Substitutions in a nanobody designed against an HTH marR-type domain-containing protein

The target was an HTH marR-type domain-containing protein from Actinomycetes.

Target sequence: MNDPYGGAHPVAERSDNIGHMTLLAIDQRIGNHLKRAEQELMAAKTAALRPFDLNVPQYTLLLVVAQEPGLSGAELARRCLVTPQTMSSVLRTLESRELVKREPHPVHSHVHEVRLTRKARELLNDADRAACEVELRLGAAFSEEESRLLLDLLGRCTATLTEITAEQRTRMRG

Starting nanobody sequence: DVQLVESGGGLVQPGGSLRLSCAASESISNINILAWYRQGPGEQRELVAVISLDGLAAYADSVKGRFTISRDNAKNMVYLLMSNLRPEDTAVYYCNRQRSGPWGQGTQVTVSS

Folding the sequences together gives this model.
Amino acid sequence: MNDPYGGAHPVAERSDNIGHMTLLAIDQRIGNHLKRAEQELMAAKTAALRPFDLNVPQYTLLLVVAQEPGLSGAELARRCLVTPQTMSSVLRTLESRELVKREPHPVHSHVHEVRLTRKARELLNDADRAACEVELRLGAAFSEEESRLLLDLLGRCTATLTEITAEQRTRMRG
Amino acid sequence: DVQLVESGGGLVQPGGSLRLSCAASESISNINILAWYRQGPGEQRELVAVISLDGLAAYADSVKGRFTISRDNAKNMVYLLMSNLRPEDTAVYYCNRQRSGPWGQGTQVTVSS
């Protein structure tokens, strides 16, 4: 028999119990769902790129260089949202594979322009197709209306988070 | 809504081939994504193949290398060429635009020795 003095009480359901240390359940947080989806997307792209011996940062760099030839390493680091050290490492690896070449800028010879080789263009065509197949399969999981709504909602997430970050920078200056 | 009517199913032996057809009631020239899905007995409907307006195709891993999706925008047709068929491919096959329109009746494919 349960001890009536300290005995069992009904246990409240988790979803209706406010007052614990975490005010918002982790599985209800938009940010956790975004992180999980991004991780799965990266895993799928990594697998799709493996036959080409490329990781996602390398593939992304090649795609940016194809679209905007002649950027410097510093410009590429900013465009790819990586540190200059990371970009330097990626560029060295791709250069050793004869996928990119660095040439002095015609006017500012201390600046080196990054361009794709022919080998890289051929590889990138196939690699980009494989990466786009991941996106096509992902898109096929949604209706056209759901896709439009999803893109709009994700844009709203990005805009809201950008605003929050800007406010945080303002407080840190103060 | 565009109506999509599937045809070309049938009974085949393992290793055999079939070509499924999907006829659209109106132009598909402005439909970005068209796909084939399949549903086996007691199973959920699953993506088999998908094709974009520009001809980029992607496949479920279980059919990659054996199936080919294509579209003929001028004829308002989508096709699924199935080769090297296996008993696991037995299902009702459906054509749809990203799960957006009404589902057709589908076409039965049965692979049996």

All structures and changes in binding were predicted by computation, and none was measured in the laboratory.

The first mutant, made with the starting nanobody as the template, carried Ala58Lys in CDR2, where alanine lay against the target's helical residues Glu133, Leu136 and Arg137. With this edit, the modelled complex appeared far less stable than the template's. No reliable pose was obtained, but lysine was probably too long for a site so close to the helix.

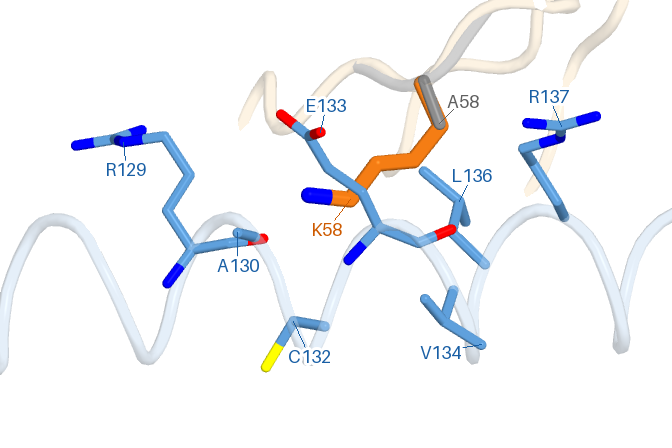
Ala58Lys superposed on the template's pose near target Glu133, Leu136 and Arg137, with the old side chain gray, the new one orange and target residues blue. Each close-up shows one of several predicted models, with close polar atoms joined by dashes; some don't hold up in repeat predictions, and the text doesn't count them.

Leu56Met/Arg99Met changed a CDR2 leucine that touched target Arg129, Cys132, Glu133 and Leu136, and a CDR3 arginine that rested on target Ala141. In terms of predicted binding, the pair was a step backward from the template. Met99 still met Ala141, while Met56 kept the leucine's partners except Arg129. That loss may have contributed, although the edits were not separated.

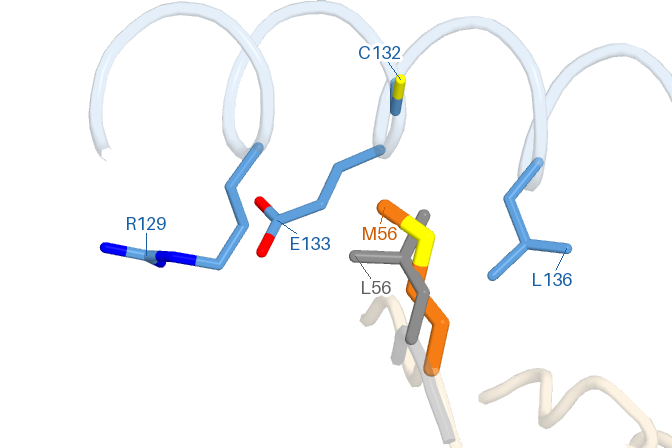
Leu56Met with target Arg129, Cys132, Glu133 and Leu136.

Val50Trp/Gln98His altered CDR2 and CDR3. Val50 had contacted target Leu136, Arg137 and Ala140, while Gln98 had hydrogen-bonded to the target backbone at Gly139, Phe142 and Ser143 and lain against Ser143 and Glu144. Following these edits, the complex showed severely impaired predicted binding. The nanobody could not be placed with confidence; crowding by tryptophan, loss of the glutamine's bonds, or both may have been responsible.

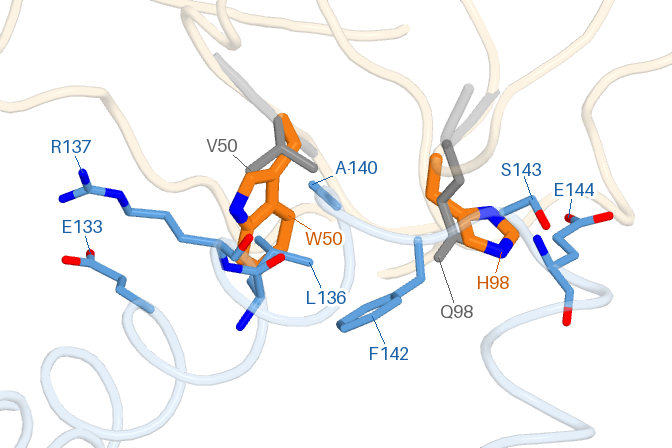
Val50Trp/Gln98His superposed on the template's pose, with target Leu136, Arg137, Ala140 and Phe142 to Glu144.

Gln98Ile/Arg99Tyr replaced the same hydrogen-bonding glutamine and the arginine beside target Ala141. When these edits were made, computed binding to the target fell sharply, and no dependable pose emerged. Isoleucine cannot form side-chain hydrogen bonds, which offered a plausible explanation, though the tyrosine may have shared in the effect.

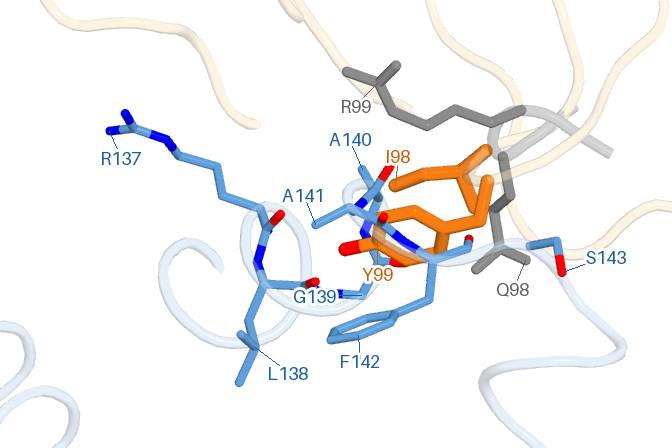
Gln98Ile/Arg99Tyr superposed on the template's pose, with target Arg137 to Ser143.

Ser100Asn changed a CDR3 serine that hydrogen-bonded to the backbone of target Glu144. The predicted direction of binding was upward, and this mutant became the template. Asn100 kept the backbone bond, added a hydrogen bond to the Glu144 side chain and packed against that residue. Elsewhere, binder Ser52 reached target Leu136, and binder Arg99 gained a backbone-to-backbone bond with target Phe142 as the one between binder Gln98 and target Ser143 disappeared. The amide seemed to have the reach to engage Glu144 more fully than a hydroxyl could.

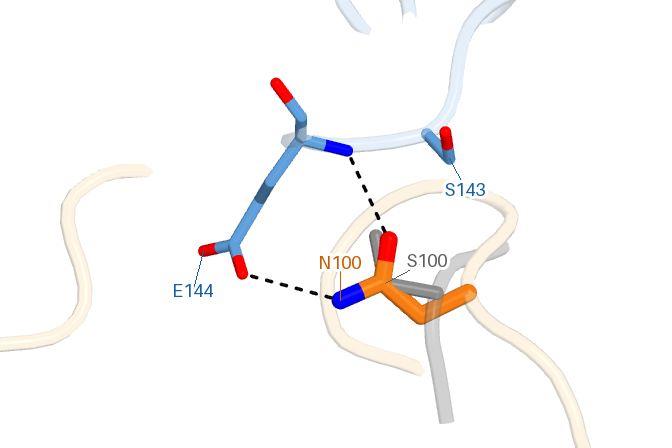
Ser100Asn with target Ser143 and Glu144.

Arg97Ser/Asn100Gln altered CDR3 residues that held target Glu144, the arginine by a salt bridge and the asparagine by hydrogen bonds and packing. Under these edits, predicted affinity dropped steeply. Neither new residue maintained contact with the target, and the recently acquired contacts of binder Ser52 and Arg99 vanished. Release of Glu144 was the likely cause, with each edit's share unresolved.

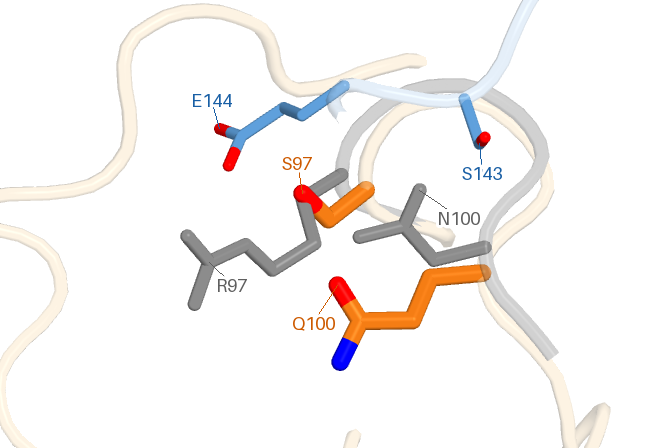
Arg97Ser/Asn100Gln with target Ser143 and Glu144.

The next mutant carried Tyr59Asn/Arg99Tyr. Tyr59 in CDR2 had bonded through its backbone to target Arg137, and Arg99 had touched target Ala141 and paired with the backbone of Phe142. Carrying these edits, the modelled complex appeared less stable than the template's. Those interactions survived, and Tyr99 also packed against Phe142, but packing was lost between binder Ser52 and target Leu136 and between binder Asn100 and target Glu144. The cost may therefore have been indirect.

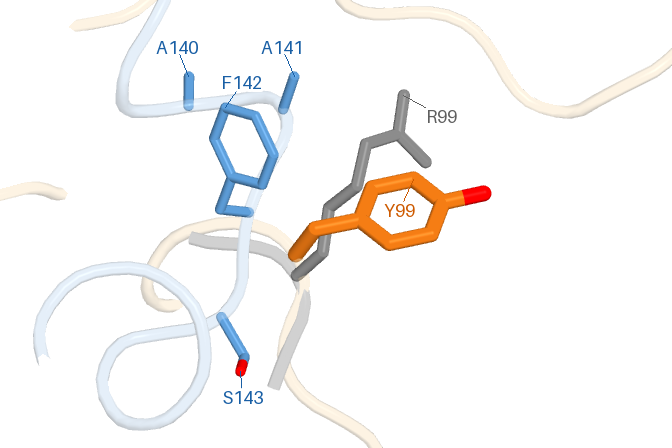
Arg99Tyr with target Ala140 to Ser143.

Gln98His was then made alone. In the template, this glutamine hydrogen-bonded to target Ser147 and the backbone of Gly139 and Phe142, and lay against Ser143 and Glu144. For predicted binding, the edit was a large step backward. His98 touched Phe142 and Ser143 but made none of those bonds. Binder Ile33 gained contacts with target Gly139 and Ala140, while binder Leu47, Ser52 and Leu56 lost some packing. The rigid ring apparently could not position its polar atoms as the flexible amide had.

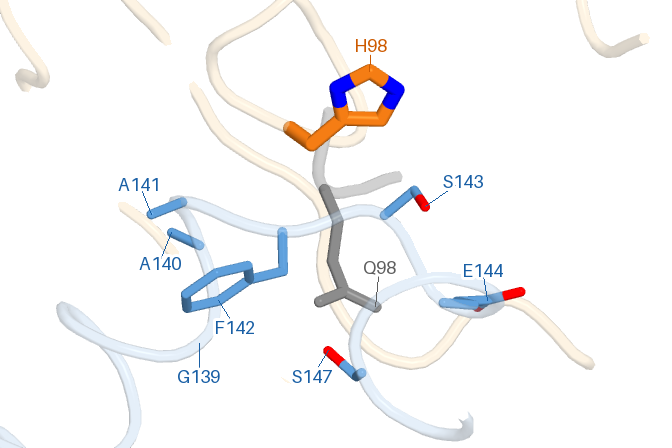
Gln98His with target Gly139 to Glu144 and Ser147.

Asn100Ile put a branched hydrocarbon in place of the amide bonded to the backbone and side chain of target Glu144. Following this edit, the complex showed greatly weakened computed binding. Its arrangement was too uncertain to assign contacts, but a nonpolar side chain would be a poor partner for the charged glutamate.

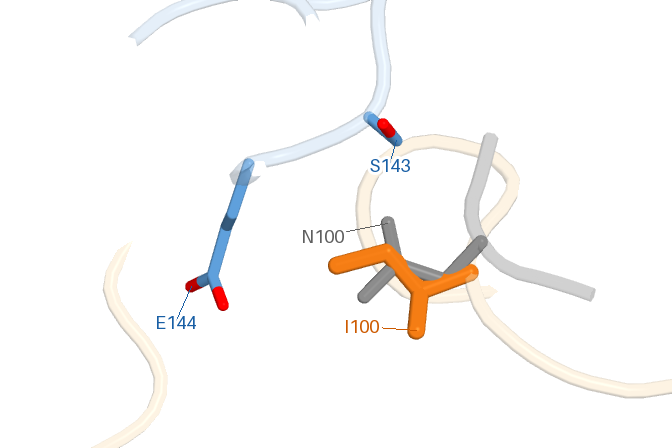
Asn100Ile with target Ser143 and Glu144.

Gln98Asp substituted a shorter, acidic residue for the glutamine bonded to target Gly139, Phe142 and Ser147. With this change in the binder, expected binding went down markedly. Asp98 merely touched target Phe142 and Ser143. Binder Asn100 gained a hydrogen bond to target Glu146, but it and Arg99 lost their bonds to the target backbone. Aspartate probably lacked both the length and the hydrogen-bond donor suited to this site.

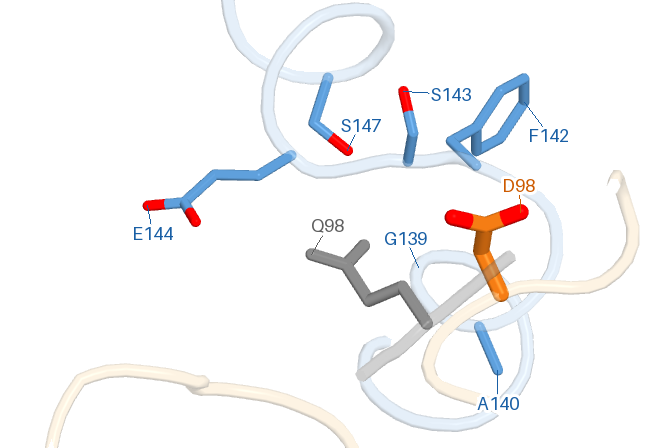
Gln98Asp with target Gly139, Phe142, Ser143, Glu144 and Ser147.

Ser52Thr added a methyl group to a CDR2 residue resting on target Leu136. The direction of predicted binding was downward. Thr52 still touched Leu136, but binder Val50 lost target Arg137 and binder Leu56 lost target Glu133. The branch may have shifted CDR2 against the helix, although the contacts alone did not establish a cause.

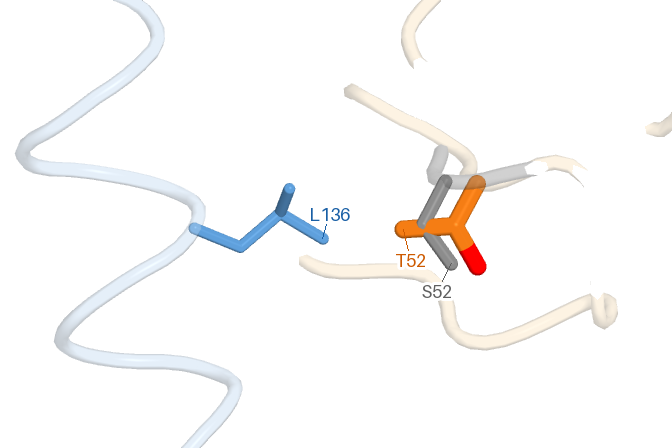
Ser52Thr with target Leu136.

Ile33Leu/Leu53Asn changed a CDR1 isoleucine that lay against target Leu136 and a CDR2 leucine with no persistent target contact. Under these edits, predicted affinity went up, and both joined Ser100Asn in the template. Leu33 now touched target Gly139, while Asn53 still had no lasting partner. Binder Arg99 gained a hydrogen bond to the backbone of target Ala140. The packing of binder Ala58 on target Leu136 and the salt bridge from binder Lys64 to target Glu133, both seen at the start, were regained, while binder Val50, Ser52 and Leu56 lost contact with target Arg137, Leu136 and Glu133, respectively. Leucine's different branching may have let the nanobody settle more favorably, but neither edit could be credited alone.

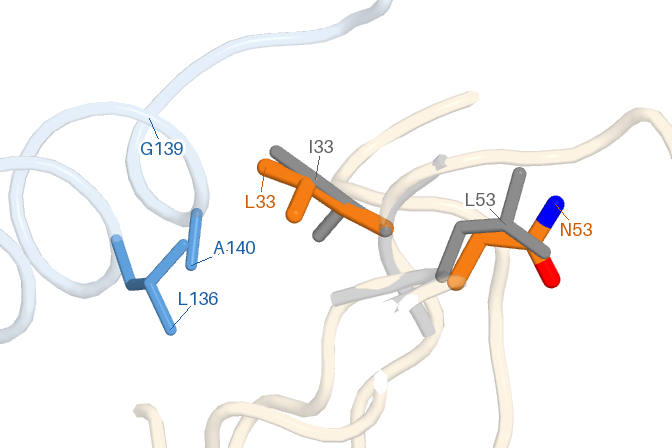
Ile33Leu/Leu53Asn with target Leu136, Gly139 and Ala140.

Asn100Gln lengthened by one methylene a side chain that, in the new template, touched target Ser143 and Glu144 and bonded to the latter's backbone and side chain. Carrying this edit, the modelled complex appeared much less stable than the template's. Gln100 kept only the backbone bond. Binder Gln98 lost its bond to target Ser147, and binder Arg99 those to target Ala140 and Phe142, suggesting that the extra length displaced the neighboring part of CDR3.

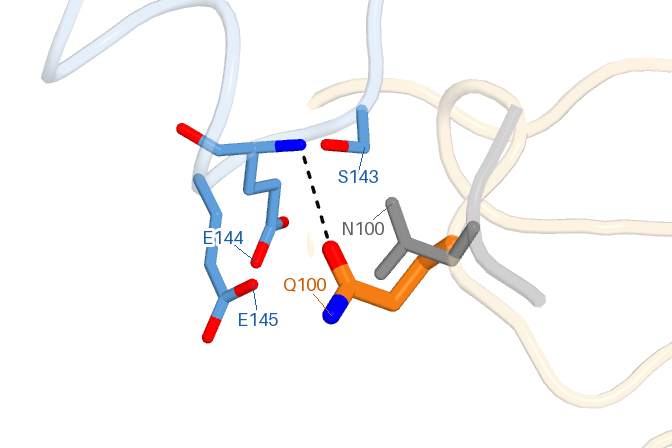
Asn100Gln with target Ser143, Glu144 and Glu145.

Ala57Met/Asn100Phe replaced a CDR2 alanine that only grazed target Glu133 and Leu136, along with the asparagine at target Ser143 and Glu144. In terms of computed binding, this was a major setback from the template. No trustworthy pose was found. Loss of the polar amide at position 100 could have sufficed, as it seemed to with isoleucine, so the effect of Met57 remained unknown.

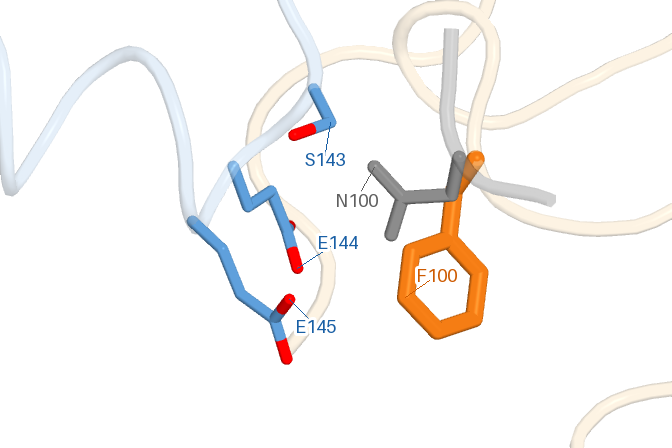
Asn100Phe with target Ser143, Glu144 and Glu145.

Ala57Arg/Ala58Lys introduced long, basic side chains at the peripheral Ala57 and at Ala58, which sat against target Glu133, Leu136 and Arg137. Following these edits, the complex showed far poorer predicted binding and no well-defined arrangement. Ala58Lys alone had behaved similarly, so crowding probably outweighed any attraction to the acidic Glu133.

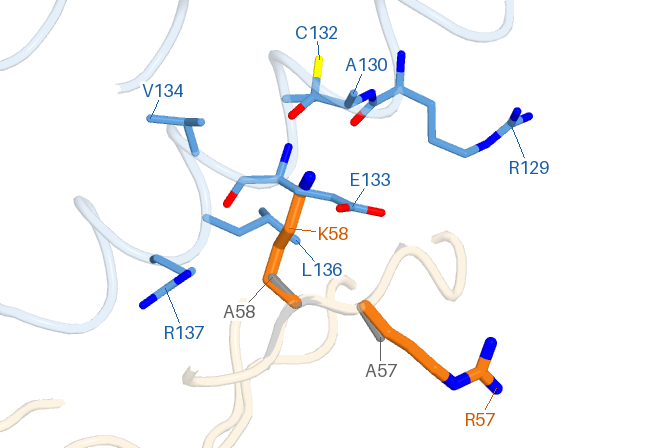
Ala57Arg/Ala58Lys superposed on the template's pose, with target Arg129, Glu133, Leu136 and Arg137.

In Leu56His/Arg99Pro, the original leucine had touched target Arg129, Cys132 and Leu136. The arginine had packed against target Ala141 and Phe142 and bonded to the backbone of Ala140 and Phe142. When both were replaced, predicted binding fell steeply, and the pose was left uncertain. Proline restricts the backbone and lacks an amide hydrogen, while histidine is more polar than leucine, so either could have disrupted its part of the interface.

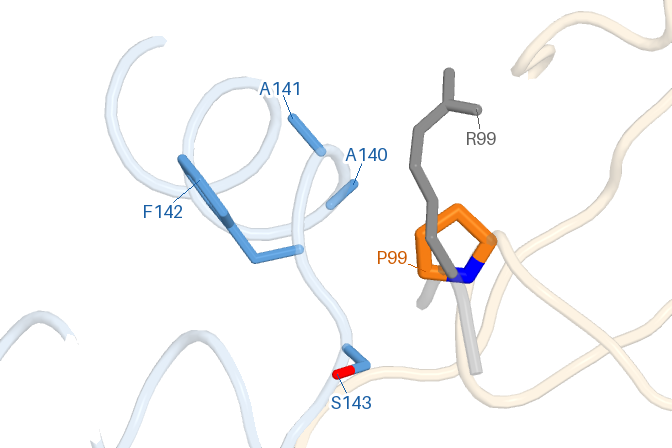
Arg99Pro with target Ala140 to Ser143.

Leu56Trp/Ala58Val enlarged two CDR2 residues that together covered target Arg129, Cys132, Glu133, Leu136 and Arg137. The expected direction of binding was strongly downward. New contacts could not be assigned reliably. Since both replacements were hydrophobic, excess bulk at one or both positions was the likelier explanation.

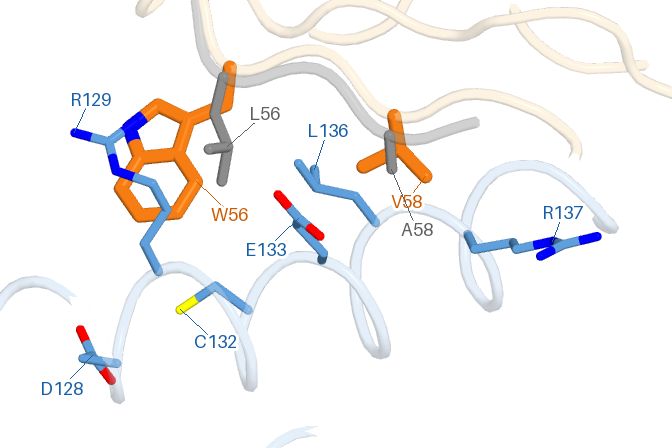
Leu56Trp/Ala58Val with target Arg129, Cys132, Glu133, Leu136 and Arg137.

The best design overall carried Ile33Leu/Leu53Asn/Ser100Asn. It was predicted to bind far better than the starting nanobody, and its interface was modelled with moderate confidence.

Final nanobody sequence: DVQLVESGGGLVQPGGSLRLSCAASESISNINLLAWYRQGPGEQRELVAVISNDGLAAYADSVKGRFTISRDNAKNMVYLLMSNLRPEDTAVYYCNRQRNGPWGQGTQVTVSS

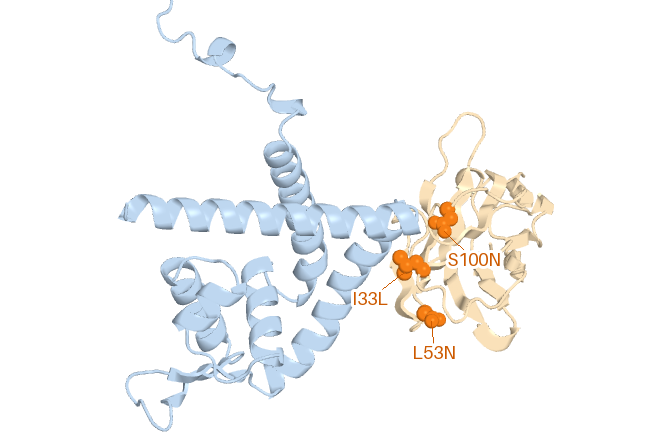
The whole final complex, with the target pale blue, the binder pale orange and the side chains changed by Ile33Leu/Leu53Asn/Ser100Asn as orange spheres.

Taken together, the predictions favored a closely fitted polar CDR3 along target Gly139 to Ser147. The clearest preferences were for glutamine at binder position 98, bonding to the target backbone and Ser147, and asparagine at 100, engaging target Glu144 beside the salt bridge from binder Arg97. Binder Arg99 followed target Ala140 to Phe142, although it and Arg97 were changed only alongside other residues. Leu33 and Asn53 were favored as a pair.

Around target Leu136, the favored binder presented compact nonpolar side chains: Val50, Leu56 and especially the small Ala58. These were flanked by a bond from the binder's Tyr59 backbone to target Arg137 and by framework residues that were never varied, with Tyr37 and Leu47 at target Ala140, and Asp61 and Lys64 forming salt bridges with target Arg137 and Glu133, respectively. The predictions argued against adding bulk where CDR2 met the helix and against replacing the amides at 98 and 100, where even the step from asparagine to glutamine was costly.